# Design review: a minibinder against a DUF192 domain-containing protein

This site on a DUF192 domain-containing protein posed a mixed chemical problem. A binder had to cover a helical patch where an arginine sat among nonpolar side chains, satisfy the backbone of an exposed strand, and accommodate several aromatic rings nearby. All structures and outcomes here were computed, and none was checked by experiment.

Target sequence: MKIKLRNSIIETDVADNPWKRMVGLSMSEKKNMFFPMPYESKWSLWMFAVKYPLKMIFIDKNKNVIDIKKAEPITSDPKTWKTYVPNKPCKYILETPFDLKVRIGDKLDW

Starting binder: NLETIEITEEYEDIDEFIERIREIIREAEGKVYELQIPFRNYRVDLTIMWNPVKRRLYFDAFIRGRGPSGKEEHFFFESYSARHLLAFLEAVLG

The two are predicted to dock like this:
Amino acid sequence: MKIKLRNSIIETDVADNPWKRMVGLSMSEKKNMFFPMPYESKWSLWMFAVKYPLKMIFIDKNKNVIDIKKAEPITSDPKTWKTYVPNKPCKYILETPFDLKVRIGDKLDW
Amino acid sequence: NLETIEITEEYEDIDEFIERIREIIREAEGKVYELQIPFRNYRVDLTIMWNPVKRRLYFDAFIRGRGPSGKEEHFFFESYSARHLLAFLEAVLG
Repeated sequence: MKIKLRNSIIETDVADNPWKRMVGLSMSEKKNMFFPMPYESKWSLWMFAVKYPLKMIFIDKNKNVIDIKKAEPITSDPKTWKTYVPNKPCKYILETPFDLKVRIGDKLDW
Repeated sequence: NLETIEITEEYEDIDEFIERIREIIREAEGKVYELQIPFRNYRVDLTIMWNPVKRRLYFDAFIRGRGPSGKEEHFFFESYSARHLLAFLEAVLG
């Protein structure tokens, strides 16, 4: 899948069903992963399986970036188990291990 | 080619719910379980799915409902760890 941001193209895999989510989570390679949510809401993400530092880009139903959060890998210590909640409702989440040039307020297109 | 088992079951007690999930995990190798579980004021949509390549169970969950404060809550979880799933369910619903 290709996401357009101004003059740039972001390539990403898509996890829009349980099978694709399962396969995506099993991959060892660092990749962008795009999550369409069932509906727009302030989804609380429980990140027990994060393998490397990720930037979570929260996108509303109008394809605007409304929040960005950083997720860190967890350990077996429950004190490291974090929850991430966007400041505004989101319909889509783009997870990236890369330093993408995306900012809150950006309009995406796909 | 995996057998898919769809379950709709209602629970009010967290210990009974957790024990049911442990039971399903013990039976889930080679299968896909799709569960729709009303739990008090929540709805739990849970997938327990065998990954034949990794030879491990995958878990994902969507939980929506009105928490004790009256506030609408929406949770998403995914993991290859049953321990993480059970901790998540206890934390949200317990």

In the starting model, binder strand 5 paired with the target strand at S44 and W46. Strands 3 and 4 covered the target's helical patch, from P18 to S26, while helix 2 lay against target W46, F48 and W81. Each round edited the best design so far, called the baseline, and was judged against it.

## The paired strand and its flanks

Round 1 made H74T on strand 5, an edit predicted to be severely damaging. The histidine had hydrogen-bonded to target Y39 and S41 and rested against both and W43, while its backbone paired with S44. With threonine, the binder could not be placed reliably. The shorter side chain probably could not replace the ring's reach into this target loop.

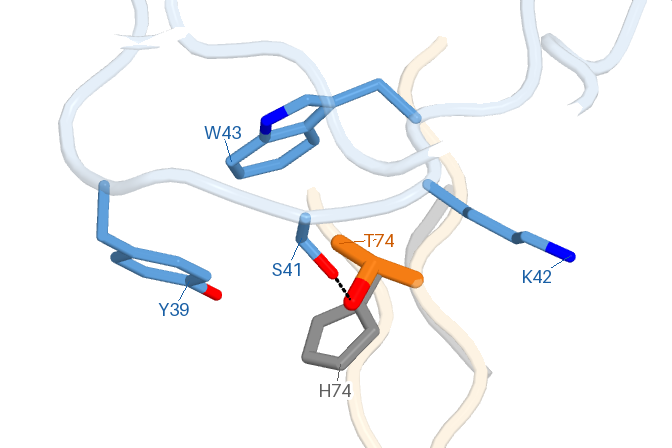
Binder edit H74T beside target Y39, S41, K42 and W43, with the old side chain gray, the new one orange and target residues blue. Each close-up shows one of several predicted models, with close polar atoms joined by dashes; the text counts only contacts that most of the models share.

In round 2, F62E on strand 4 was also predicted to be highly damaging. The phenylalanine had nestled against target R21, P38 and W43, and the variant gave no dependable complex. Although glutamate can pair with arginine, putting a charge against proline and tryptophan may have cost more than it offered.

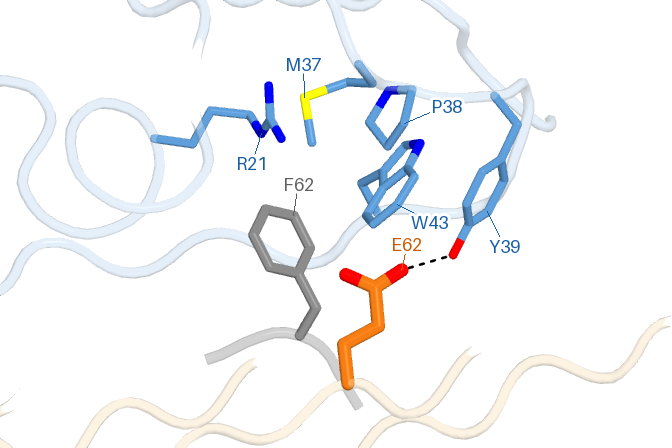
Binder edit F62E among target R21, M37, P38, Y39 and W43.

H84F, on helix 2, was predicted to be tolerated in round 3, with no real gain, so histidine stayed. Both rings lay against target F48 and W81, suggesting that either supplied enough surface there.

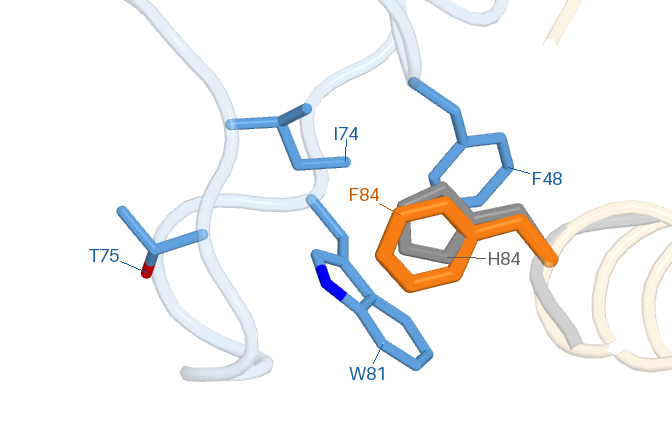
Binder edit H84F near target F48, I74, T75 and W81.

Round 4 combined F75E/F76W on strand 5 and was predicted to be badly damaging. Binder F75 had covered target S44 and W46, while F76 had touched R21, M37 and L45 and paired its backbone with S44 and W46. The variant's placement was uncertain. Either the new charge or the larger ring could have disturbed the strand pairing.

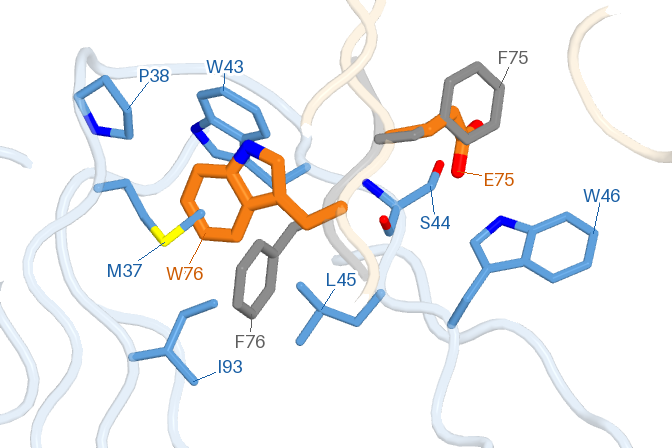
Binder edits F75E/F76W, laid onto the earlier design's pose, near target M37, W43, S44, L45 and W46.

## The sheet face, from strand 3 to strand 5

For round 5, N51M on strand 3 was predicted to be strongly damaging. Both side chains touched target M22. Nearby, binder Y80 lost its packing against M22, and its hydrogen bond moved from the backbone of M22 to that of target L25. Methionine may have displaced the tyrosine, but these small changes did not explain so large a penalty.

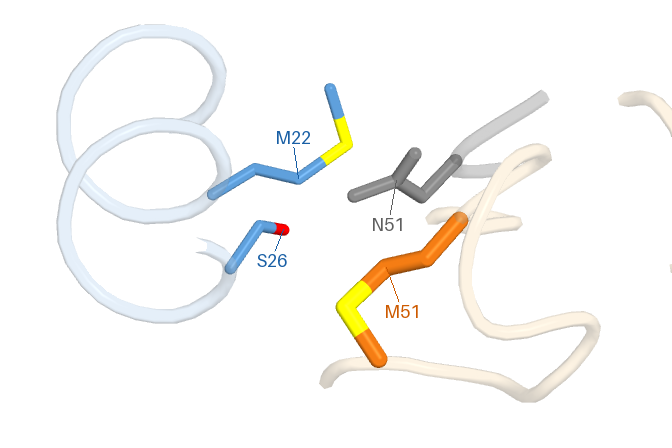
Binder edit N51M beside target M22 and S26.

Round 6 tried F62W, and the prediction was severely damaging. No trustworthy arrangement replaced the phenylalanine's fit against target R21, P38 and W43. Aromatic character alone was apparently insufficient, perhaps because the larger indole did not fit.

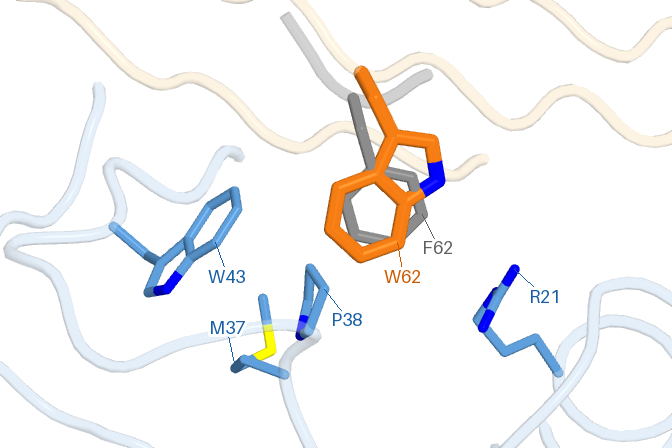
Binder edit F62W among target R21, M37, P38 and W43.

F77R on strand 5, tested in round 7, was predicted to be very damaging. The original ring had lain against target W46 and F48, and with arginine the binding mode was unresolved. A flexible, charged side chain was probably a poor substitute within this aromatic cluster.

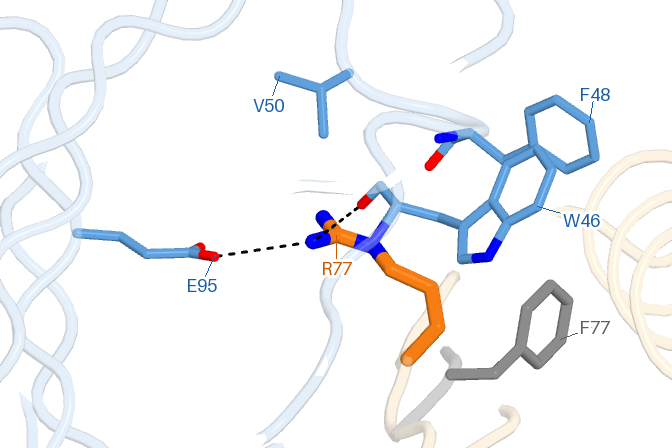
Binder edit F77R near target W46, F48, V50 and E95.

Round 8 introduced F76R, likewise predicted to be severely damaging. The model no longer settled on a credible complex. Arginine would have brought positive charge close to target R21 while removing the ring that covered M37 and L45, a plausible double penalty.

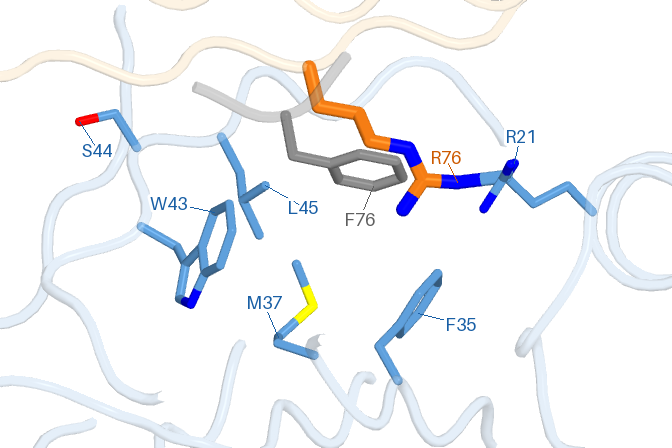
Binder edit F76R among target R21, F35, M37, W43, S44 and L45.

In round 9, M49K/S79I, on strands 3 and 5, was predicted to be heavily damaging. Binder M49 had spanned target P18, W19 and M22, whereas S79 had only grazed L25. The variant could not be positioned with confidence. Lysine on that nonpolar patch was a reasonable suspect, but its effect could not be separated from the added bulk of isoleucine.

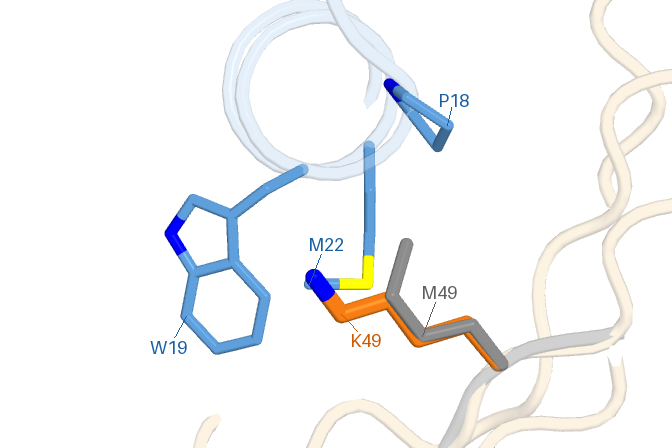
Binder edit M49K, with the variant laid onto the earlier design's pose, beside target P18, W19 and M22.

## Around target R21 and W46

Round 10 made D60E on strand 4, which was predicted to be advantageous. Aspartate had formed a salt bridge with target R21. Glutamate kept that bridge and also reached target P18, so the extra methylene seemingly added packing while preserving the charge pair. This design became the baseline.

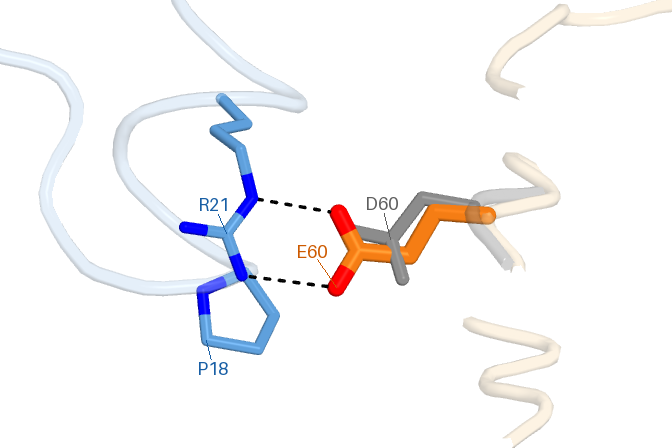
Binder edit D60E beside target P18 and R21.

F75H followed in round 11 and was also predicted to be advantageous. Like phenylalanine, histidine lay against target S44 and W46, but it added a hydrogen bond to W46. A ring with polar atoms appeared to suit this strand edge, and the edit was carried forward with D60E.

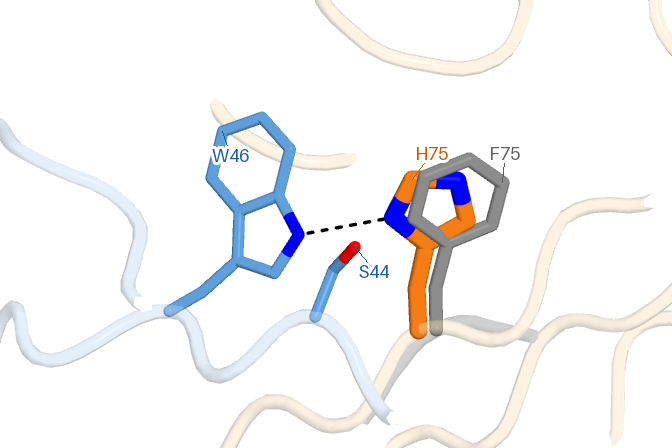
Binder edit F75H against target S44 and W46.

## The helical patch and its surroundings

In round 12, M49I was predicted to be tolerated but neutral, and the baseline kept methionine. Isoleucine covered the same target residues, P18, W19 and M22, suggesting that this patch accepted more than one nonpolar shape.

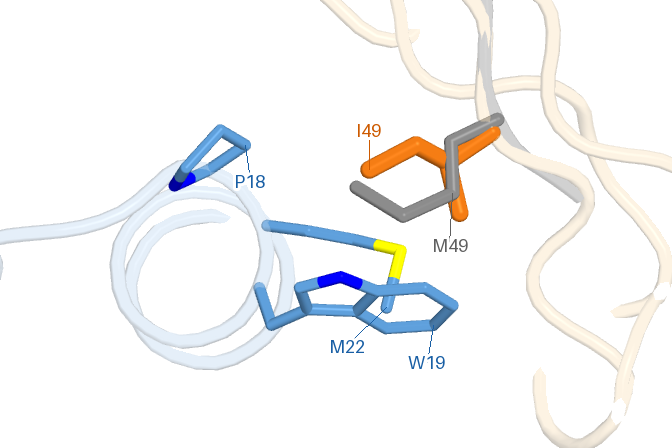
Binder edit M49I against target P18, W19 and M22.

Round 13 placed Y80R in the loop after strand 5; it was predicted to be tolerated, without benefit, and was not kept. Tyrosine had hydrogen-bonded to the backbone of target M22 and touched M22, L25 and S26. Arginine retained only the L25 contact and approached the like charge of target K51. The contacts did not explain why this cost so little.

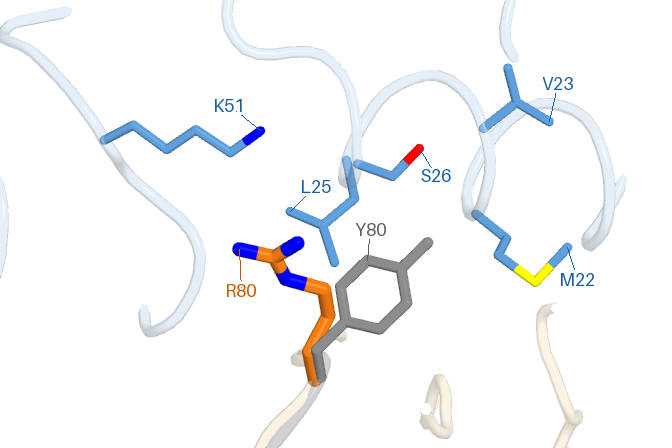
Binder edit Y80R near target M22, V23, L25, S26 and K51.

F62M/A91G, on strand 4 and helix 2, was predicted to be severely damaging in round 14. Binder F62 had met target R21, P38 and W43, and A91 had touched W46. No reliable complex emerged for the pair. Methionine lacked the flat ring, while glycine removed a methyl group and may have loosened the helix, so either could have been responsible.

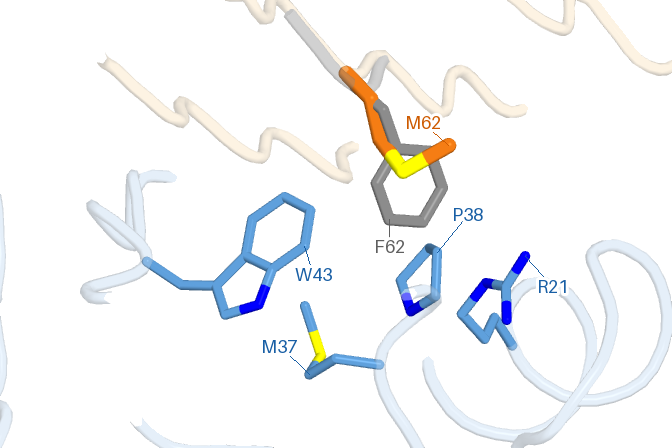
Binder edit F62M, with the variant laid onto the earlier design's pose, among target R21, M37, P38 and W43.

Round 15 brought E34F/E78Q, on strands 2 and 5, a combination predicted to be advantageous. Binder E34 had made no lasting contact, whereas phenylalanine reached target P18 and W19. At binder position 78, glutamine kept the contact with target L25 while dropping the charge. Wider nonpolar coverage, less charge beside leucine, or both may have helped. Both edits entered the baseline.

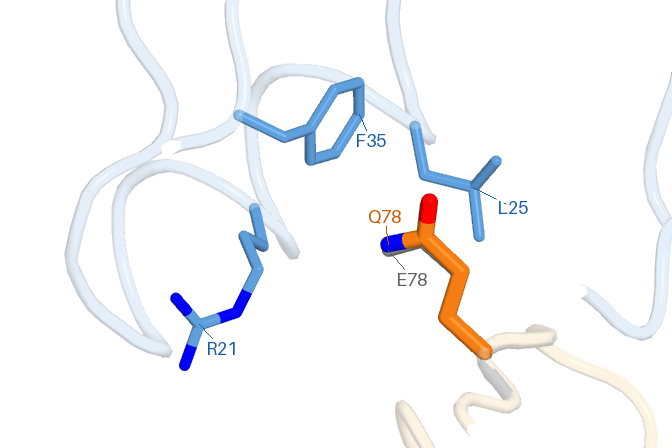
Binder edit E78Q near target R21, L25 and F35.

In round 16, Y80Q was predicted to be tolerated, with essentially no change, and tyrosine stayed. Glutamine touched target L25 but gave up the contacts with M22 and S26, including the hydrogen bond. Together with Y80R, this suggested that the tyrosine's extra contacts were dispensable.

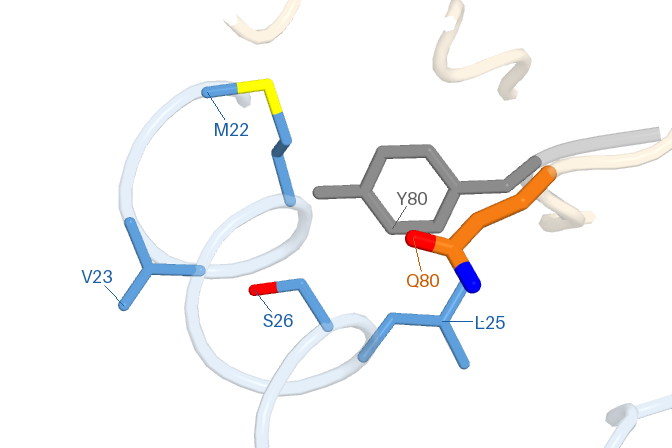
Binder edit Y80Q near target M22, V23, L25 and S26.

## The whole interface

The best design came from round 15 and carried E34F/D60E/F75H/E78Q. Together, these edits were predicted to be strongly advantageous over the start, and the interface was modelled with confidence.

Final binder: NLETIEITEEYEDIDEFIERIREIIREAEGKVYFLQIPFRNYRVDLTIMWNPVKRRLYFEAFIRGRGPSGKEEHHFFQSYSARHLLAFLEAVLG

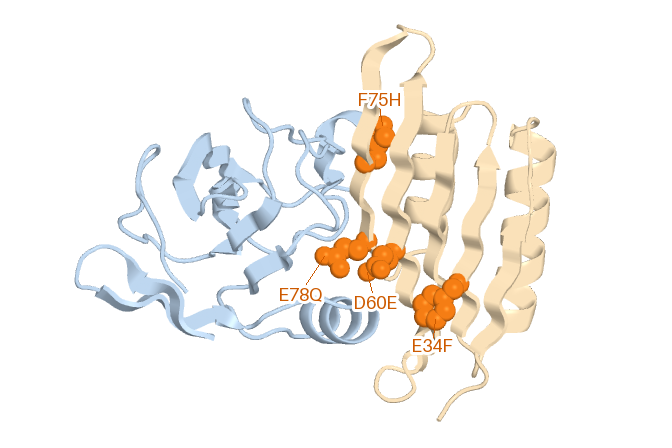
The final complex, with the target pale blue, the binder pale orange and side chains that differ from the start shown as orange spheres.

The predictions favored a binder strand paired with target S44 and W46 and surrounded by well-fitted rings. On the binder, that meant histidine at 74 against the target's Y39 loop, phenylalanines at 62 and 76 around target R21, and phenylalanine at 77 against target W46 and F48. They also favored glutamate at 60 for the salt bridge, a hydrogen-bonding histidine at 75 and, as a pair, phenylalanine at 34 with glutamine at 78. Binder position 49 accepted methionine or isoleucine, 84 accepted either ring tried, and 80 accepted long polar side chains.

The predictions argued against shortening binder H74 to threonine, replacing F62, F76 or F77 with the charged residues tried, enlarging F62 to tryptophan, and putting methionine at 51. F75E/F76W, M49K/S79I and F62M/A91G were disfavored as pairs, with the individual contributions unresolved. Overall, they favored keeping the aromatic center intact and adding polar groups where the target offered a partner.